Mutating a nanobody against an FCP1 homology domain protein

A glutamate on a helix near the target's C-terminus stood out in this site, because two loops of the starting nanobody converged on it. The target was an FCP1 homology domain-containing protein from Burkholderiales. All structures and outcomes here are computed predictions, plausible but never measured.

Target sequence: MARVRLIVFDLDETLVHATEVALPCAHSFRIGPYFVYVRPFASDLIRFCASHFDMAVWSSSSERYVEIVTAELFGTSYPVAFSWAVSKCVQKVDPKSNGYVYIKDLRKALKHGYAADEIIMIDDSPEKLQRQPTRHLCLTEFTGDPCDTELLGVIERVKAMAEM

Starting nanobody: QVQLQESGGGLVQPGGSLRLSCAASGRSISDYSMSWFRQAPGKEREFVAVAFRLTGSTFYADSVQGRFTVSRDDAKNTVYLQMNSLKPEDTAVYYCAILELKNWGYKIKYWGQGTQVTVSS

Predicted complex (target, then binder):
Amino acid sequence: MARVRLIVFDLDETLVHATEVALPCAHSFRIGPYFVYVRPFASDLIRFCASHFDMAVWSSSSERYVEIVTAELFGTSYPVAFSWAVSKCVQKVDPKSNGYVYIKDLRKALKHGYAADEIIMIDDSPEKLQRQPTRHLCLTEFTGDPCDTELLGVIERVKAMAEM
Amino acid sequence: QVQLQESGGGLVQPGGSLRLSCAASGRSISDYSMSWFRQAPGKEREFVAVAFRLTGSTFYADSVQGRFTVSRDDAKNTVYLQMNSLKPEDTAVYYCAILELKNWGYKIKYWGQGTQVTVSS
């Protein structure tokens, strides 16, 4: 059984929430017209993962947005193996909604030295990880609640993985 | 109904120690992760420590790592917070909480009543 080597993080609704209308609580930073709120325990999770795993970012947002949010969350202290945006997703028609879904196919990380069974993807959207559903730590989406405790469950899980 | 009652707070000098207890009634804590939060005047409630049910591991906020120890005694239905090397910044009302795991995330299910800790010379 392959040991987990890489933790890949989604951004919006997983580690941050960005909105054009300020919430009643303090935002963490701004990007243009957006107030950005960092999910409770995001920095604790990143710091723990940095000591035990390689890390990467994969968001279905634009390249520029992904670049800025990655810099804010990871900075220079926490290197990432890659920071991918919507251009790395596979676009498919969703038969249920007849719109598009952007699939994060973990096999694309092979060229960076990671097999799909060595990767855990943290993401709020199960349809985006439909090609490797067993590698997906699916969370409830974050909408800015400062009392959100969802990431404590991820912390428990990655601590257990690090001890294997 | 579930009740969480904290005790053990008080006034202590910097560098001192306190041990908080949180006794649960109405439900066994063995099925839940147990956590401590605190709220200083004028600040939002912040995480302190968690004793995870599933793995038995613990996790701490950076500000208390190495000084505080969370533990649980499921037979007594009680969770503890041993606080050493206390600083004035630790002054707050301390709350225990029951966390319920849903999918891969925790939700706070019940809050305690709180106990005041004051670190002052």

Numbering runs sequentially along each chain and follows no antibody scheme. The glutamate, target E156, met the binder's CDR2 and CDR3 loops beside target L152 and G153. Each candidate was made from the best design so far, called the parent sequence, and compared with it.

The first candidate, W104->N in CDR3, was predicted to bind the target better. The tryptophan had rested against target L137, C138 and R157, where a strand lies beside the helix. Asparagine kept the packing on the strand and added hydrogen bonds to R157 and the C138 backbone, while its own backbone bonded to that of target V154. This spot apparently suited a compact amide better than a large ring. The mutation was carried forward.

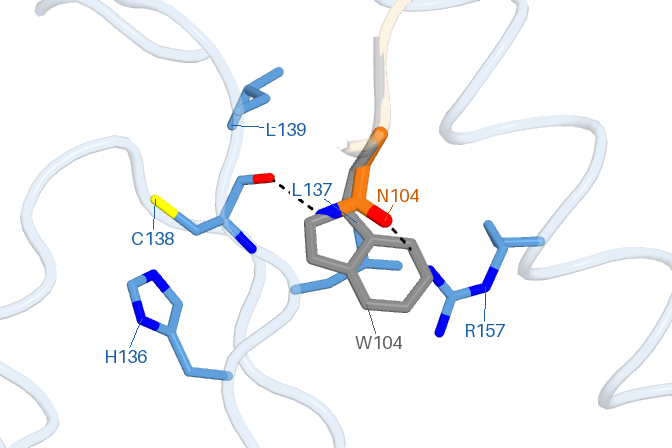
W104->N beside target L137, C138 and R157, with the old side chain gray, the new one orange and target residues blue. In every panel, a dashed line is a polar contact in that particular model; the discussion ignores those that don't recur across predictions.

L99->K/Y106->D, both in CDR3, was expected to make the binder far less potent than the parent sequence. Binder L99 had only grazed target L152, but Y106 had covered target L152, G153 and E156, hydrogen-bonded to E156, and held T149 and E150 through its backbone. The candidate had no reliable pose and was dropped. An aspartate near two glutamates was a plausible liability, although the mutations could not be judged separately.

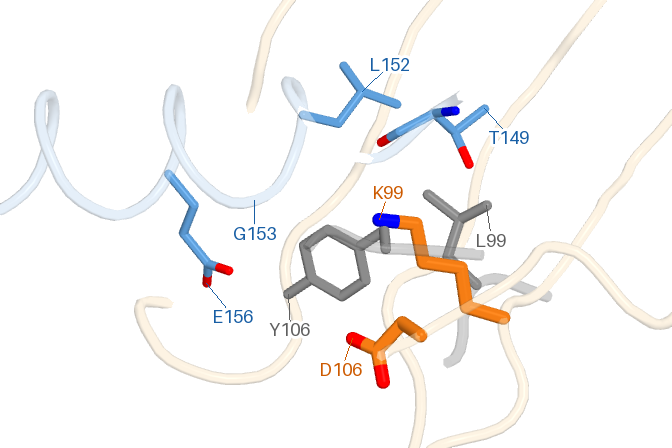
L99->K/Y106->D laid onto the parent's pose, with target T149, L152, G153 and E156.

F52->Y in CDR2 greatly weakened predicted binding. Like the phenylalanine, the tyrosine lay against target L152 and E156, and it even added a hydrogen bond to the L152 backbone. The contacts therefore did not explain the loss, though stripping water from a hydroxyl can cost more than a new bond repays. The parent sequence kept F52.

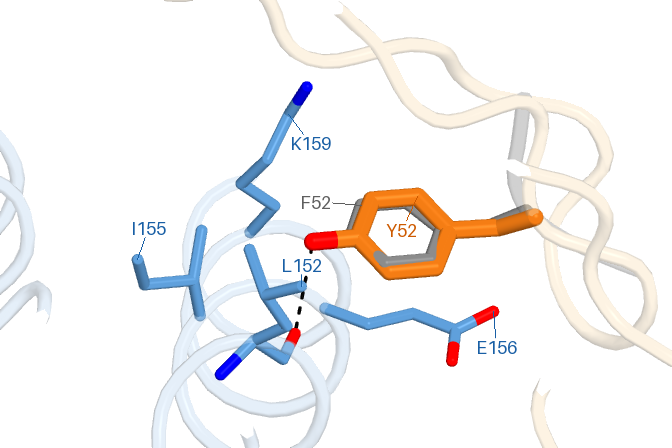
F52->Y with target L152, I155, E156 and K159.

With L54->N in CDR2, the modelled interaction was essentially unaffected. The leucine's backbone hydrogen bond to target E156 gave way to a glancing touch, and packing was lost between binder F52 and target L152 and between binder N104 and target C138. Those contacts seemed dispensable here, but the mutation offered no gain and was not kept.

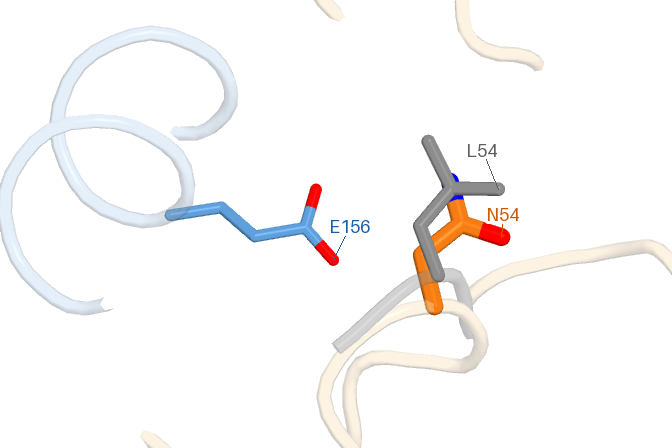
L54->N next to target E156.

The F59->G candidate was predicted to bind far worse. This CDR2 phenylalanine had leaned on target D44 and I155, bridging two helical stretches, and without it the binder could not be placed with confidence. Glycine both removes the side chain and loosens the backbone, and either could have mattered. The parent sequence stood.

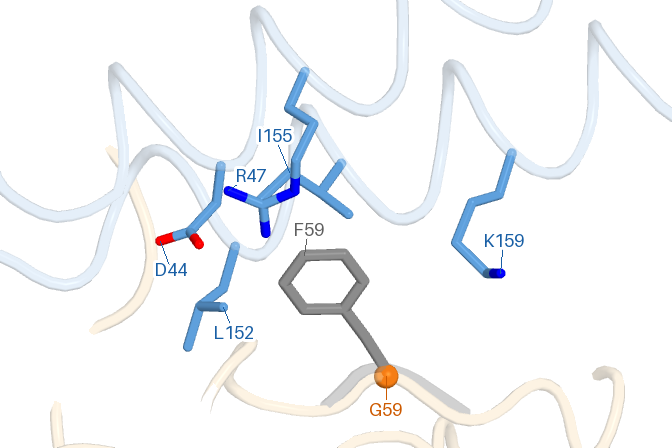
F59->G laid onto the parent's pose, near target D44, L152 and I155.

F52->P/G105->H was computed to leave the binder much less potent. Binder F52 had touched target L152 and E156, while G105 in CDR3 had only brushed target E150 and G153. No dependable pose emerged, and the pair was discarded. Proline might have distorted CDR2, or histidine might have crowded a place where CDR3 passed close to the helix.

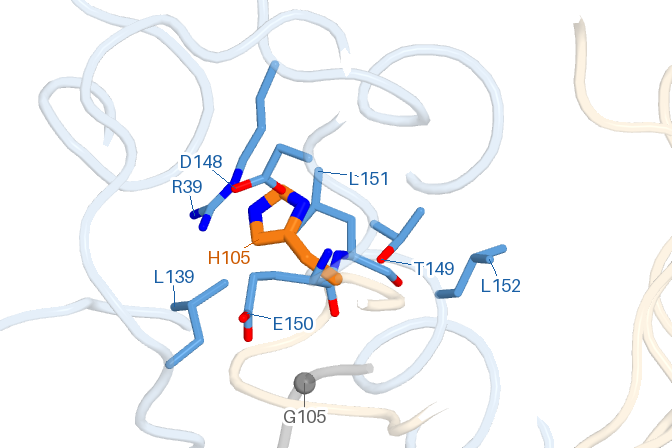
G105->H laid onto the parent's pose, near target L139, T149, E150 and L152.

T55->Y/Y106->N sharply weakened binding in the model. Binder T55 in CDR2 and Y106 in CDR3 had each packed against target E156 and hydrogen-bonded to it, so this candidate altered the hold of both loops on that glutamate. Its placement was uncertain, and neither mutation could be blamed alone. Neither was retained.

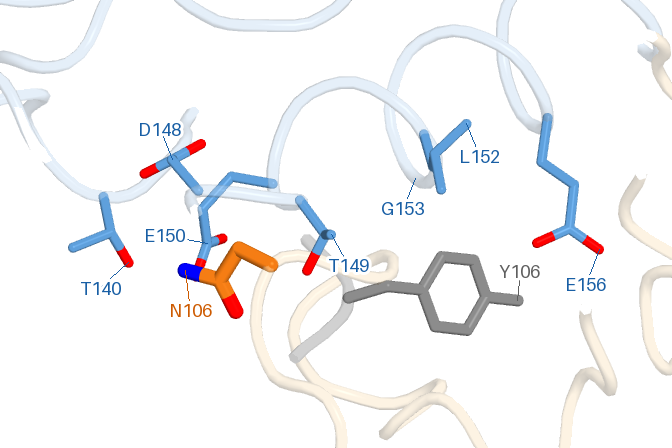
Y106->N laid onto the parent's pose, with target T149, E150, L152, G153 and E156.

With Y106->K alone, the predicted interaction suffered badly. The tyrosine ring had lain across target L152 and G153, whereas the lysine candidate found no convincing pose. A glycine in a helix leaves a shallow, largely nonpolar surface, which probably made a poor seat for a charged side chain. The parent sequence was unchanged.

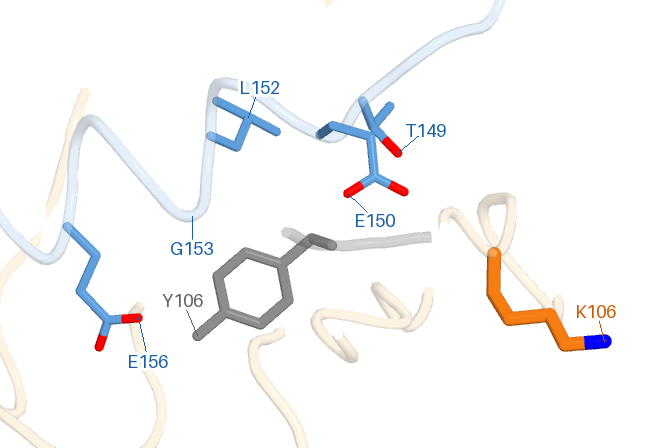
Y106->K laid onto the parent's pose, against target L152, G153 and E156.

The N104->D candidate was also expected to bind far worse, and it was set aside. The asparagine had hydrogen-bonded to target R157 and the C138 backbone, but aspartate gave no trustworthy pose. It has nearly the same shape yet cannot donate a side-chain hydrogen bond, which suggested that the amide's donor group or its neutrality mattered.

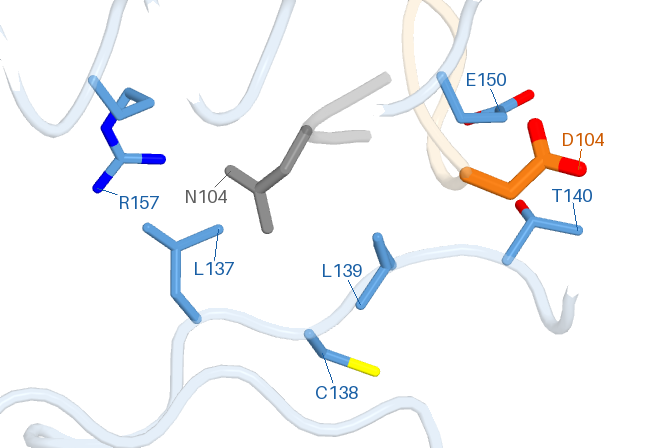
N104->D laid onto the parent's pose, near target L137, C138, E150 and R157.

L54->N/N104->E made the binder far less potent in the prediction. The glutamate kept the contacts with target L137, C138 and V154 and formed a salt bridge with R157, but lost the hydrogen bond to the C138 backbone. In the binder's CDR2, N54 scarcely reached target E156, T55 lost a hydrogen bond to it, and F52 left target L152. Because L54->N alone had been neutral, the glutamate was the likelier cause, despite its salt bridge. The pair was not kept.

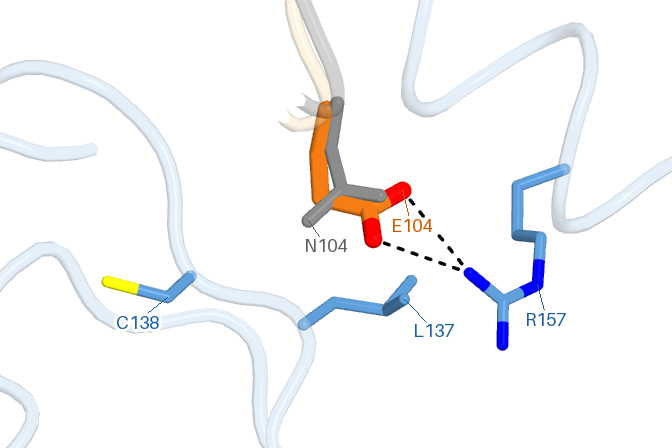
N104->E with target L137, C138 and R157.

N104->T greatly weakened modelled binding. In place of the asparagine's hydrogen bonds, threonine made only faint contact with target C138, L139, E150 and R157, and binder Y106 lost its backbone bond to E150. The shorter, branched side chain may have failed to reach the strand and shifted the loop. The parent sequence retained N104.

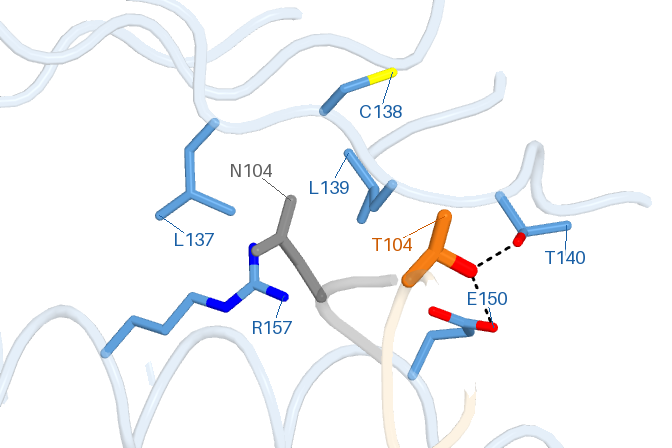
N104->T among target C138, L139, E150 and R157.

With F52->L/Y106->L, the predicted interaction benefited. Binder L52 still sat against target L152 and E156. Binder L106 gave up the tyrosine's contacts with E156 but preserved the packing on target L152 and G153 and the backbone bonds to T149 and E150. Aromatic rings thus seemed unnecessary at these positions when leucines supplied the nonpolar surface.

The surroundings changed too. Binder F37, V50 and T55 gained packing on target C147, L152 and K159, respectively, while binder F47 left L152. Binder D62 lost both a salt bridge with target R47 and an unfavorable approach to target D44. The gain could not be assigned to either leucine alone, and both entered the parent sequence.

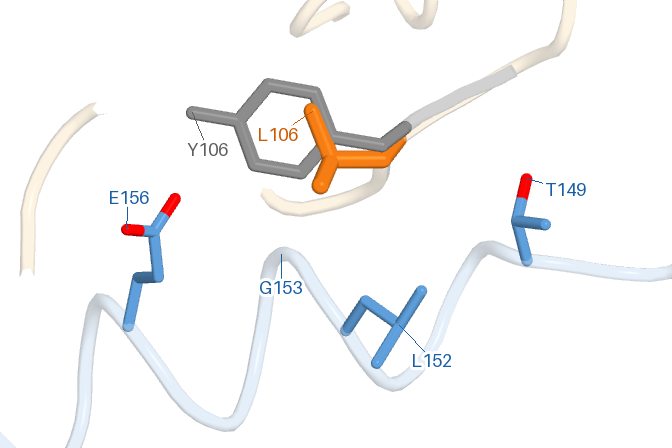
Y106->L with target T149, L152, G153 and E156.

The F59->H candidate was predicted to bind worse. In the new parent sequence, the phenylalanine touched target D44, L152 and I155. Histidine held on to L152 only, and binder L52 lost its contact with that leucine, although binder F37 gained one with target T149. The smaller, more polar ring probably covered this patch less well, and it was not adopted.

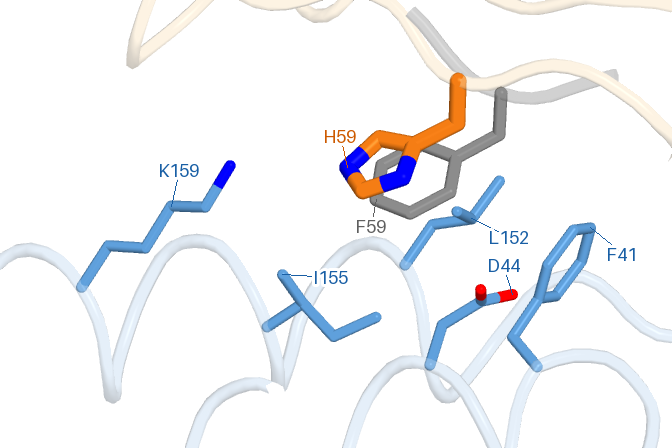
F59->H with target F41, D44, L152 and I155.

L99->P was expected to render the binder far less potent. The leucine, near the start of CDR3, now rested on target T149, and the proline candidate had no well-defined pose. Proline restricts the backbone and removes its amide hydrogen, so the damage may have extended to the shape of the loop. L99 stayed.

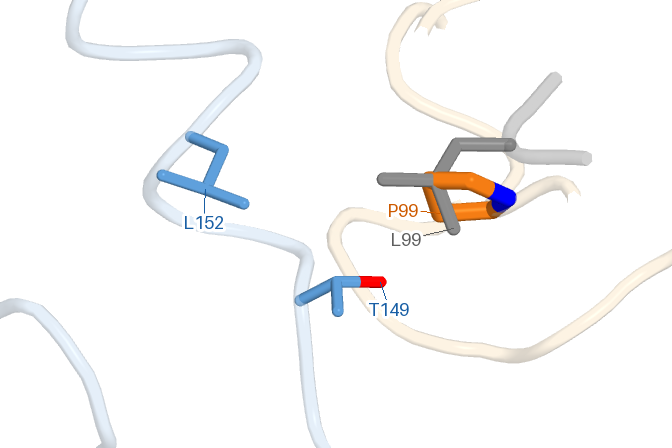
L99->P laid onto the parent's pose, beside target T149 and L152.

S57->D in CDR2 strengthened predicted binding. The serine had hydrogen-bonded to target K159, and aspartate turned that contact into a salt bridge. Binder K107 also gained packing on target T140. The added charge probably helped because an oppositely charged partner was already within reach. This candidate became the parent sequence.

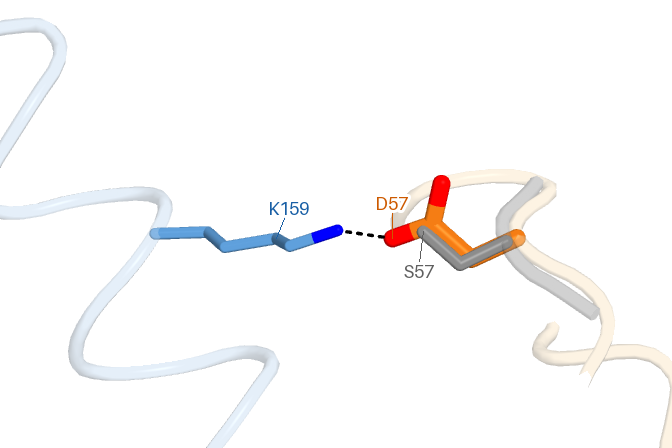
S57->D facing target K159.

With F59->I/L99->F, the modelled interaction suffered severely. Binder F59 had spanned target D44, L152 and I155, and L99 had met target T149, but the candidate could not be reliably positioned. Both replacements were hydrophobic, so shape evidently mattered at one or both positions. The pair was rejected.

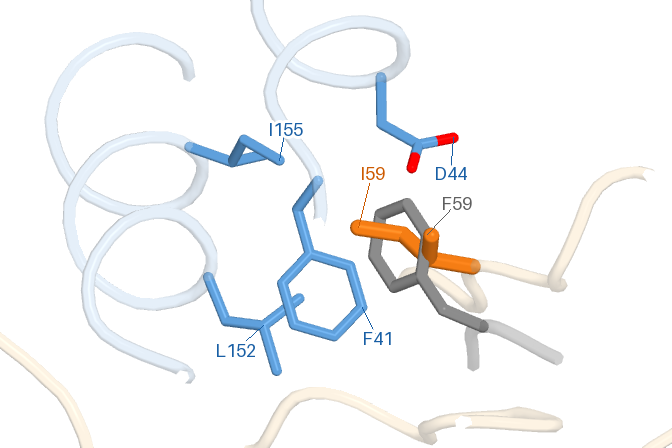
F59->I near target F41, D44, L152 and I155.

The N104->G candidate was computed to bind far worse. Glycine made backbone hydrogen bonds with target C138 and V154, but the asparagine's packing on L137 and R157 and its hydrogen bond to R157 were gone. Binder K107 also lost its packing on target T140. Backbone bonds alone appeared insufficient, perhaps partly because the loop became more flexible, and N104 remained.

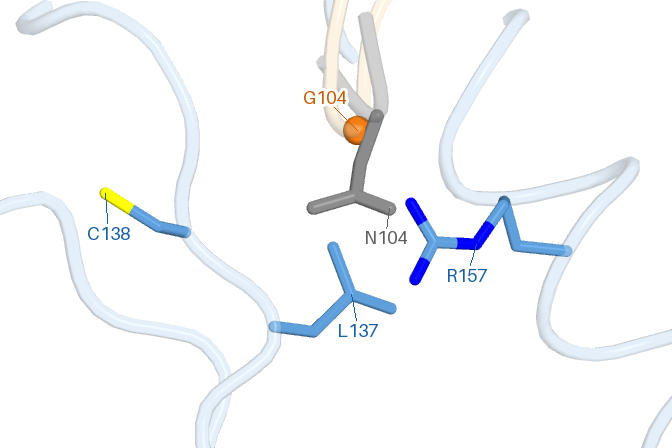
N104->G with target L137, C138 and R157.

K107->E in CDR3 was predicted to make the binder much less potent. The lysine had formed a salt bridge with target E150 and had both packed against and hydrogen-bonded to target T140. Glutamate made no lasting contact, and binder I108 came away from target T149. Repulsion from E150 was the natural inference, and the mutation was discarded.

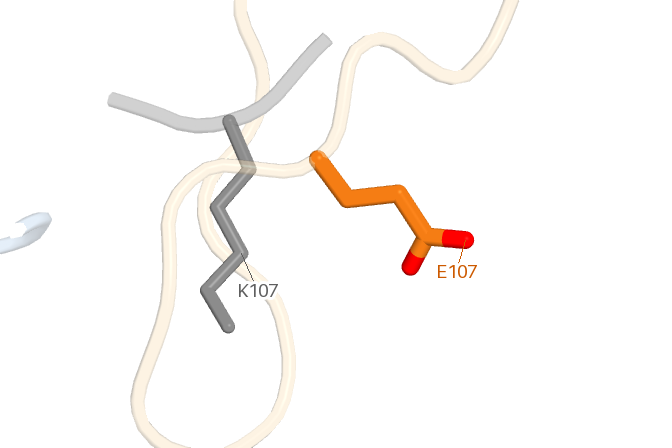
K107->E, with the parent binder laid onto the candidate's pose.

The best design overall carried F52->L/S57->D/W104->N/Y106->L. It was predicted to bind far better than the starting nanobody, and its interface was modelled with confidence.

Final sequence: QVQLQESGGGLVQPGGSLRLSCAASGRSISDYSMSWFRQAPGKEREFVAVALRLTGDTFYADSVQGRFTVSRDDAKNTVYLQMNSLKPEDTAVYYCAILELKNNGLKIKYWGQGTQVTVSS

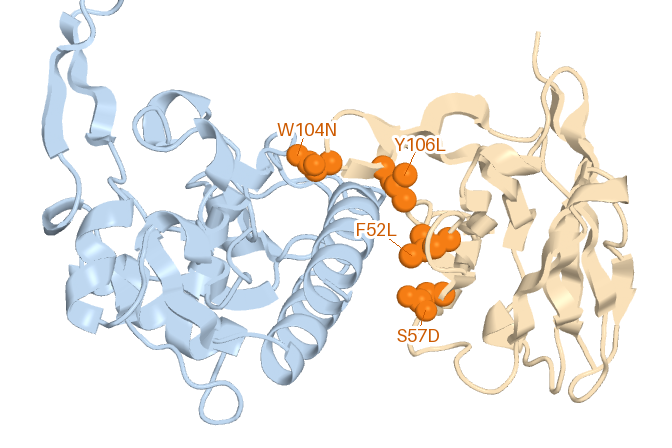
The whole final complex, with the target pale blue, the binder pale orange and the side chains that differ from the start as orange spheres.

Taken together, the predictions favor a binder that covers the nonpolar helical surface at target L152, G153 and I155 and matches the polar groups around it. On the binder, that means phenylalanine at 59 and nonpolar side chains at 52 and 106, where leucines did best when tested as a pair. The backbone at 106 should stay bonded to target T149 and E150. Around this core, the models favor binder N104 linking the target's C138 backbone and R157, binder K107 opposite target E150, and binder D57 opposite target K159. Binder T55 held target E156 in both the starting and final designs, but was never mutated alone.

The predictions argue against lysine at binder position 106, tyrosine at 52, glycine or histidine at 59, proline at 99 and a negative charge at 107. At 104, even close relatives of asparagine fared poorly. An extra hydrogen bond or salt bridge did not by itself mean better predicted binding, so each new contact should be weighed against the packing and bonds it displaces.